# A minibinder at the surface of a deaminase

The target is a CMP/dCMP-type deaminase domain-containing protein, or one domain of it, from unclassified Candidatus Micrarchaeota.

Target sequence: MSEEQPDFSRPNKDEIFLEIALVISRRGTCTRTQQGAVLVDSRGFVISLGYNGSPAGMRHCEWDPVAKRSKIFCVKHHQCMCIHAEMNAIINAARHAALRDDLVLYCTSSPCCECMKACLQAGVKRIVYAEEYEDVFAKQLAQEAGVEMVHLEHPKVAEGRRTYAKKA

Starting minibinder: GRLLDAFESTYGYLMILTENLAFVIPKEVFDSIEEAYDFVDEHYDEIMEKIESGADNDEVVEFLLELKEENQ

Co-folded model of the target and the binder:
Amino acid sequence: MSEEQPDFSRPNKDEIFLEIALVISRRGTCTRTQQGAVLVDSRGFVISLGYNGSPAGMRHCEWDPVAKRSKIFCVKHHQCMCIHAEMNAIINAARHAALRDDLVLYCTSSPCCECMKACLQAGVKRIVYAEEYEDVFAKQLAQEAGVEMVHLEHPKVAEGRRTYAKKA
Amino acid sequence: GRLLDAFESTYGYLMILTENLAFVIPKEVFDSIEEAYDFVDEHYDEIMEKIESGADNDEVVEFLLELKEENQ
Repeated sequence: MSEEQPDFSRPNKDEIFLEIALVISRRGTCTRTQQGAVLVDSRGFVISLGYNGSPAGMRHCEWDPVAKRSKIFCVKHHQCMCIHAEMNAIINAARHAALRDDLVLYCTSSPCCECMKACLQAGVKRIVYAEEYEDVFAKQLAQEAGVEMVHLEHPKVAEGRRTYAKKA
Repeated sequence: GRLLDAFESTYGYLMILTENLAFVIPKEVFDSIEEAYDFVDEHYDEIMEKIESGADNDEVVEFLLELKEENQ
């Protein structure tokens, strides 16, 4: 074996940004699943974060301990109110005039077809995800639009130190 | 508040999160995640102005180092 150079390899940037998506998914307020998403521009900046939750101004989903399920399927509305992480990331970027060309989306689960449409409209050209969500039409949309889909298996995430935050 | 969270990534970066954004800073720029959080919180508007003017990530890291020297 050639005596290898010391391993000074830098981590893949995809791994770094996907780690952020995994960490912020813990802020998701859905009681069934917690999802996160991160938008990165061509300069290497995270220009938006998103996690799943109720629309702004509405109460968070509540766990029903008797039914052992999320109340977001509650009788009053007959449908889920939760906004997906990738949709929230796109909307947050738009609200701050941060959308750019050639965006990369990092998400904990691959987008459903509705979120994929939003990704296309927002200028996302590449999507990196940790877990595959089965949606044949979403994959077909990505393929037809030329959006690169990358499954990053076995991502690492910070576990020993969780968070540090000061009150505002 | 502008800053909501901070953590050291498994890949040797300091990650500082706002409601909308994340700053990804090489671990070597600050002595601790607490220092990084406080510094970014204090200089948030200056950092955002640099980013909005078109700086890339390397240029922003250089800017952070310059700000550190000016505040010592």

The 72-residue binder lays its first two strands and their connecting loop against the target helix bearing Ile16, Glu19, Ile20 and Val23. Binder Asn20 forms a backbone hydrogen bond with target Leu49, while binder Ile51, Asn57 and Val60 gather around target Phe45.

Every structure and outcome here comes from computed models of the complex, not from measurement. Each step makes replacements in the current lead, the best binder so far, and is compared with it.

## The helices and the first strands

Problem: What do p.Asn57Gln and p.Val60Leu do in helix 2?

Solution: The predicted effect is positive, and this becomes the current lead. Both longer side chains keep contact with target Phe45, perhaps covering it better. Position 57 trades a backbone bond with target Arg43 for a hydrogen bond to the Gly44 backbone. Neither replacement can be credited alone.

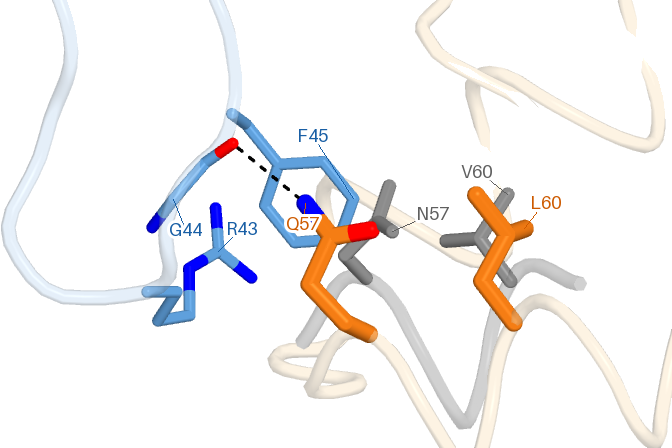
p.Asn57Gln and p.Val60Leu beside target Arg43, Gly44 and Phe45, with old side chains gray, new ones orange and target residues blue. Here and below, any dashes link polar atoms that lie close in one sampled model; a bond that most other predictions lack is treated as absent in the text.

Problem: How do p.Leu4Ile in strand 1 and p.Asp41His in helix 1 fare?

Solution: The predicted effect is neutral, so the current lead stays. Leu4 only grazes the target, and Ile4, Asp41 and His41 make no lasting contact. The binder repositions, with gains and losses that may cancel.

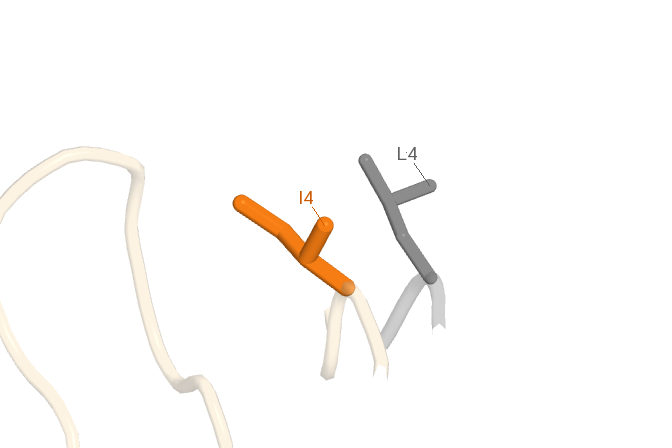
p.Leu4Ile, with the old binder overlaid on the new pose and no target residue close enough to draw.

Problem: What follows from p.Thr10Ser in a loop and p.Tyr13Asp in strand 2?

Solution: The predicted effect is negative. Ser10 keeps the hydrogen bonds to target Glu19 but loses that to the Ala158 backbone. Asp13 hardly reaches target Ile16, a nonpolar surface probably better suited to tyrosine's ring.

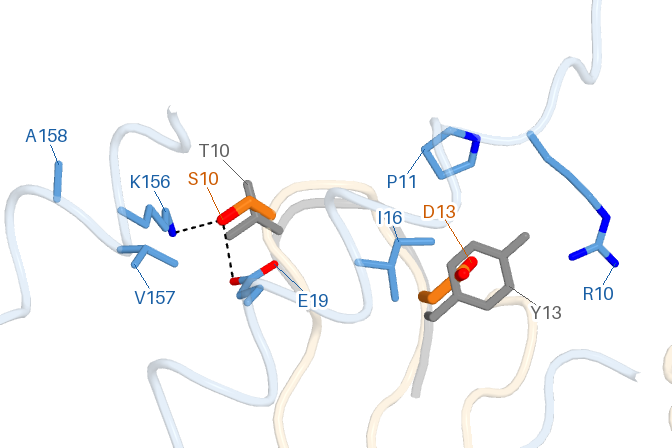
p.Thr10Ser and p.Tyr13Asp near target Ile16, Glu19 and Ala158.

Problem: What about p.Leu4Pro with the loop replacement p.Asp56Glu?

Solution: Here the predicted effect is strongly negative. Both original residues are peripheral, yet the binder cannot be placed reliably. Proline lacks a backbone amide hydrogen and may disrupt strand 1.

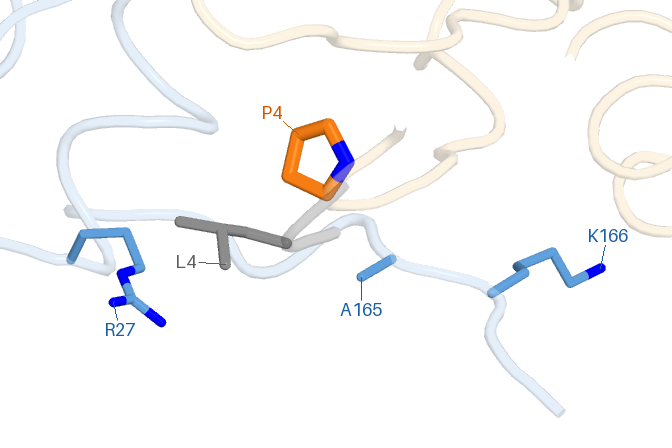
p.Leu4Pro near target Arg27, Ala165 and Lys166.

Problem: How do p.Ala6Glu in strand 1 and p.Tyr37Trp in helix 1 compare?

Solution: Their predicted effect is strongly negative. In the current lead, Ala6 skims target Thr163 and Tyr37 skims Tyr164. Larger side chains might crowd this stretch, but the new placement is too uncertain to tell.

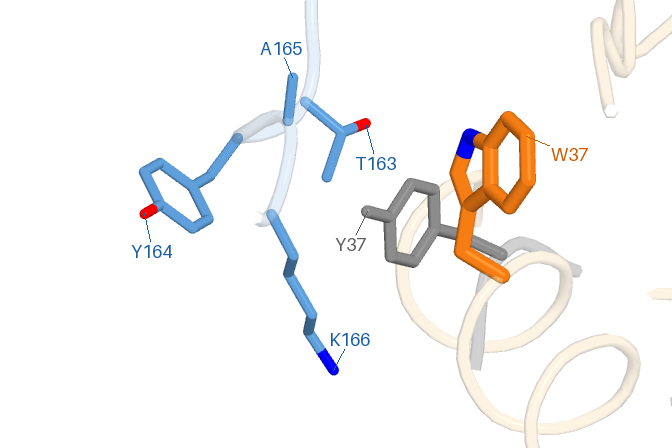
p.Tyr37Trp, overlaid on the earlier pose, near target Thr163 and Tyr164.

Problem: What happens with p.Met15Ser in strand 2 and p.Asp41Ile?

Solution: The pair has a large negative predicted effect. Met15 rests against target Ile16 and Ile20, whereas small, polar serine keeps only Ile20. Position 41 stays off the interface. The binder moves and loses backbone bonds to target Leu49 and Arg43, suggesting that methionine helps seat it.

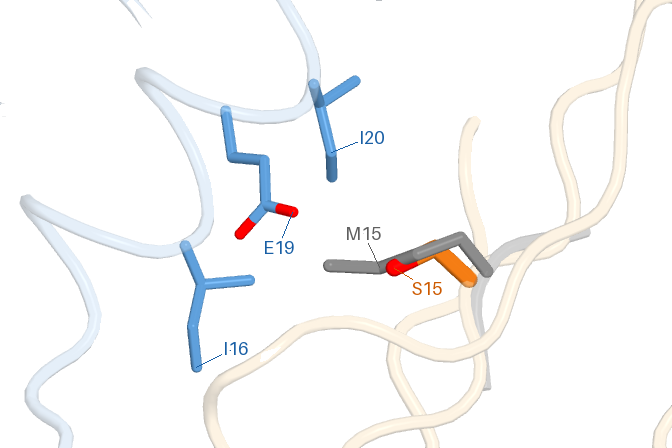
p.Met15Ser beside target Ile16, Glu19 and Ile20.

## The loops and the strand faces

Problem: What comes of p.Glu19Lys in a binder loop and p.Val24Ala in strand 3?

Solution: The predicted effect is sharply negative, with no dependable docking. Binder Glu19 has no persistent partner, and Val24 only brushes target Ile16, Phe17, Ile20 and Val46. Those contacts do not explain the drop.

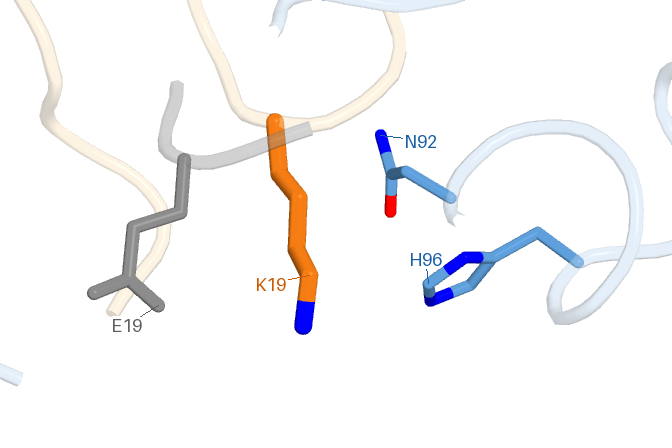
p.Glu19Lys, overlaid on the earlier pose, near target Asn92 and His96.

Problem: How does helix 1 take p.Asp38Pro and p.Ile51Leu?

Solution: The predicted effect is strongly negative, and the binder's position becomes uncertain. Ile51 meets target Phe45 and bonds to Arg43 through its backbone, while Asp38 has no regular partner. Proline may break the helix, so leucine's own effect is unknown.

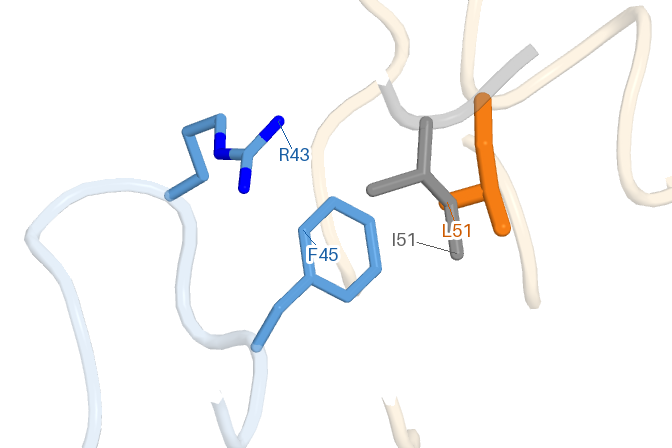
p.Ile51Leu beside target Arg43 and Phe45.

Problem: What do p.Arg2Phe, near the N-terminus, and p.Ala6Ile bring?

Solution: They bring a large negative predicted effect and no trustworthy complex. Arg2 holds no lasting contact and Ala6 is marginal. Both enlargements of Ala6 accompany losses, hinting at limited room, though neither is tested alone.

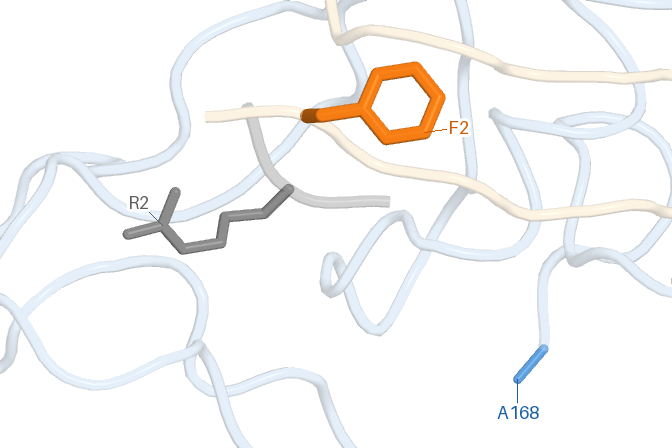
p.Arg2Phe near target Ala168.

Problem: Where do the loop replacement p.Leu21Ala and p.Gln57Glu lead?

Solution: The predicted effect is strongly negative, leaving the docking unresolved. Alanine shortens a side chain that leans on target Ile47. Glutamate cannot donate a side-chain hydrogen bond to the target Gly44 backbone as glutamine can. Either could matter.

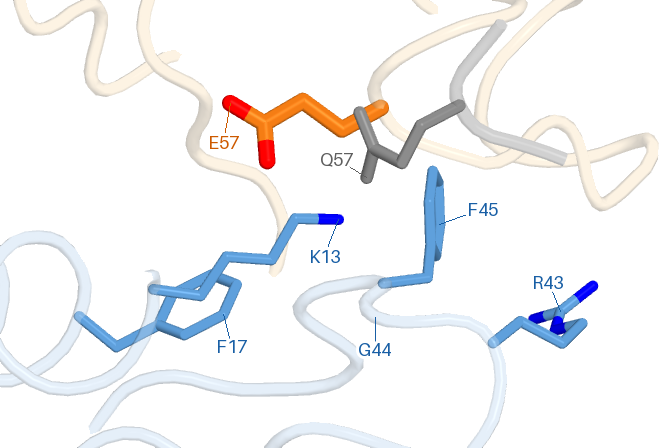
p.Gln57Glu near target Arg43, Gly44 and Phe45.

Problem: What results from p.Asp5Gln in strand 1 with p.Tyr13Ser?

Solution: A strongly negative effect is predicted. Neutral Gln5 gives up the salt bridge to target Arg162, and Ser13 scarcely reaches target Ile16. A backbone bond gained between binder Ala6 and target Tyr164 apparently cannot compensate.

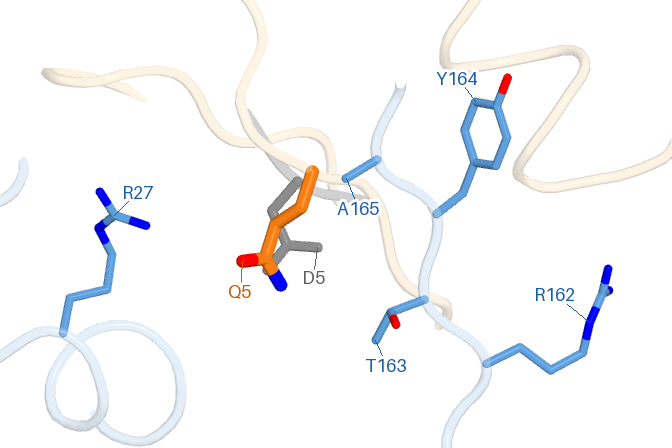
p.Asp5Gln near target Arg162, Tyr164 and Ala165.

Problem: How does strand 1 respond to p.Phe7Leu and p.Glu8Tyr?

Solution: The predicted effect is heavily negative, with no credible placement. Phe7 lies against target Glu19, Val23 and Ala158, and Glu8 forms a salt bridge with Arg161. Losing the broad ring, the charge or both may be responsible.

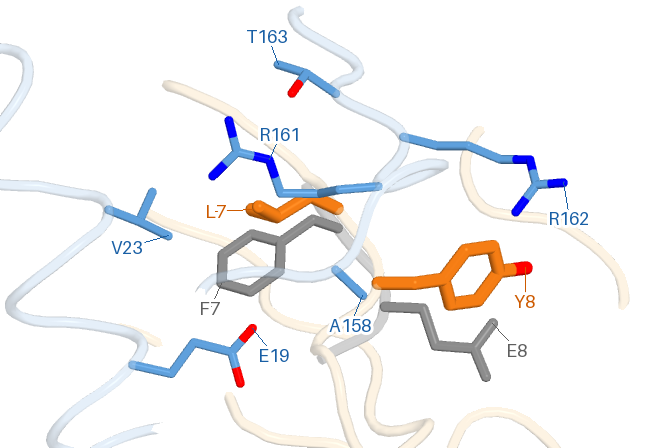
p.Phe7Leu and p.Glu8Tyr near target Glu19, Val23 and Arg161.

## Strand 2 and the contact loops

Problem: What do p.Leu4Ala and, in strand 2, p.Leu17Phe produce?

Solution: The predicted effect is strongly negative. Leu17 sits against target Leu49, but neither Phe17 nor Ala4 keeps a contact. The binder settles differently, with Tyr13 leaving target Ile16 and Met15 leaving Ile20. Similar losses accompany the neutral second step, so they are an incomplete explanation.

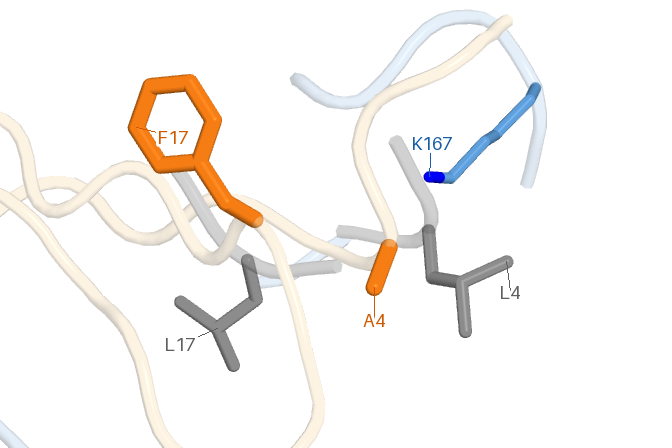
p.Leu4Ala and p.Leu17Phe, with the old binder overlaid on the new pose, and target Lys167.

Problem: How does the loop replacement p.Tyr11Asn fare with p.Leu17Met?

Solution: Negative is the predicted effect. Tyr11 spreads over target Glu15, Ile16 and Glu19, whereas Asn11 just grazes Arg10. Met17 gives up target Leu49 and only skims Val23. Reduced packing at either site is a plausible cause.

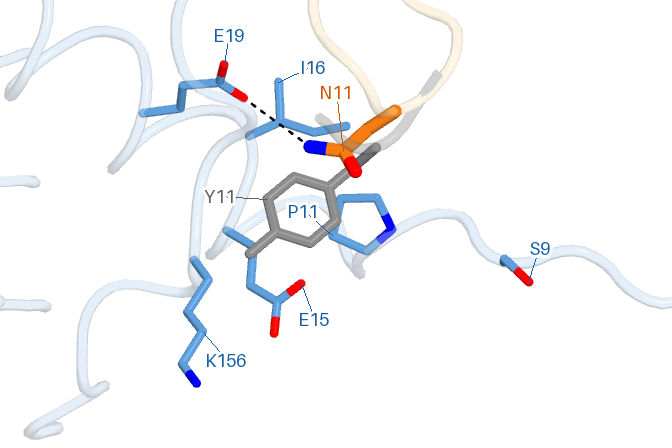
p.Tyr11Asn near target Glu15, Ile16 and Glu19.

Problem: What happens on combining p.Asp5His and p.Leu60Phe?

Solution: The predicted effect is strongly negative, and the complex is poorly defined. Histidine removes the negative charge that pairs with target Arg162. Phenylalanine may also be too bulky where leucine meets target Phe45.

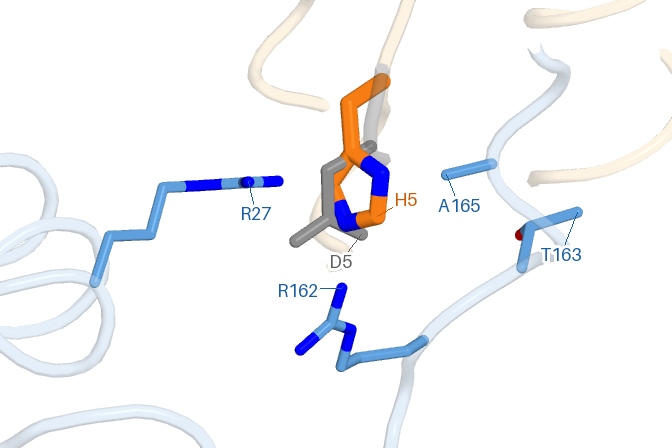
p.Asp5His, overlaid on the earlier pose, near target Arg162.

Problem: What about p.Ser9His in strand 1 with p.Asp56Ile?

Solution: A large negative effect is predicted, without a reliable docking. Ser9 lightly touches target Glu19 and Ala158, as Asp56 does Phe45. Such faint contacts leave the cause unclear.

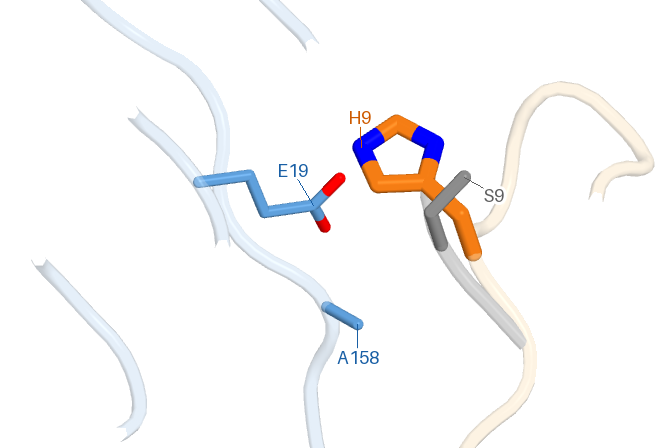
p.Ser9His, overlaid on the earlier pose, near target Glu19 and Ala158.

Problem: What do p.Arg2Thr and the loop replacement p.Asn20Trp do?

Solution: Their predicted effect is strongly negative, and no convincing placement emerges. Unlike Arg2, Asn20 is well engaged, touching target His96 and bonding through its backbone to Leu49 and Asn92. Tryptophan may not fit this turn.

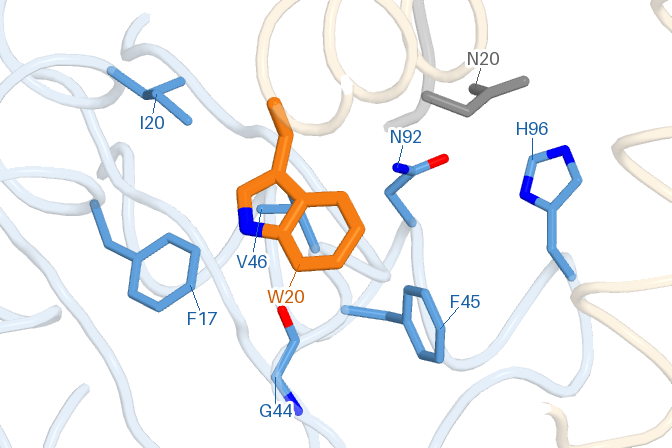
p.Asn20Trp, overlaid on the earlier pose, near target Asn92 and His96.

Problem: What follows from the loop replacements p.Ser32Asn and p.Ala55Val?

Solution: The predicted effect is positive, making this the current lead. Position 32 remains off the interface, and Val55 keeps alanine's backbone bond to target Arg43. Elsewhere, binder Asp5 and Phe7 gain contacts with target Arg161, while Asn20 loses its bond to Asn92. The benefit may be indirect, and cannot be assigned to either replacement.

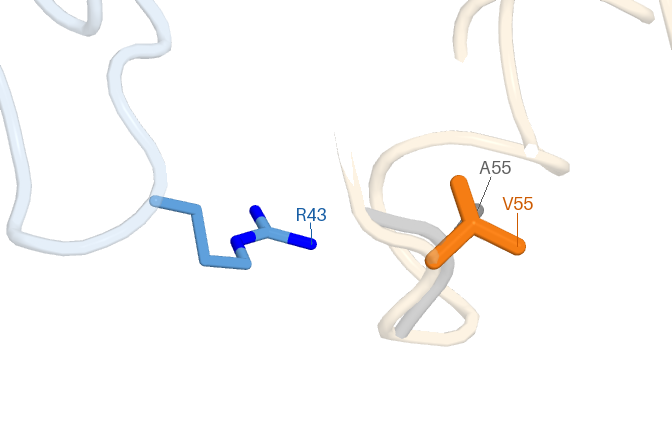
p.Ala55Val beside target Arg43.

## The whole interface

The best design carries p.Ser32Asn, p.Ala55Val, p.Asn57Gln and p.Val60Leu. Its interface is confidently modelled, and its predicted improvement over the start is large.

Final sequence: GRLLDAFESTYGYLMILTENLAFVIPKEVFDNIEEAYDFVDEHYDEIMEKIESGVDQDELVEFLLELKEENQ

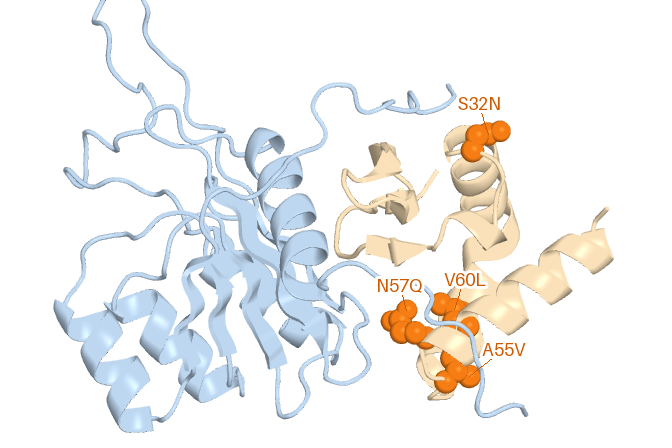
The final complex, with the target pale blue, the binder pale orange and side chains that differ from the start as orange spheres.

Because replacements come in pairs, preferences at single positions remain inferences. Along the target's Ile16 to Val23 stretch, the predictions favor broad aromatic or nonpolar binder side chains: Phe7, Tyr11, Tyr13 and Met15. Binder Thr10 adds hydrogen bonds to target Glu19 and Ala158, and compact Asn20 links to target Leu49 and His96.

Around target Phe45, they favor aliphatic Ile51 and Leu60, with Gln57 bonding to the neighboring target backbone and Val55 to Arg43. Toward the target's C-terminus, they favor an acid at binder position 5 facing Arg161 or Arg162. In the final model, binder Asp38 also pairs with target Lys167, while Glu34 and Tyr37 meet Tyr164.

The predictions argue against small polar residues at binder positions 11, 13 and 15, added bulk at 6 and 20, aromatic rings at 17 and 60, loss of charge at 5, and proline within strand 1 or helix 1.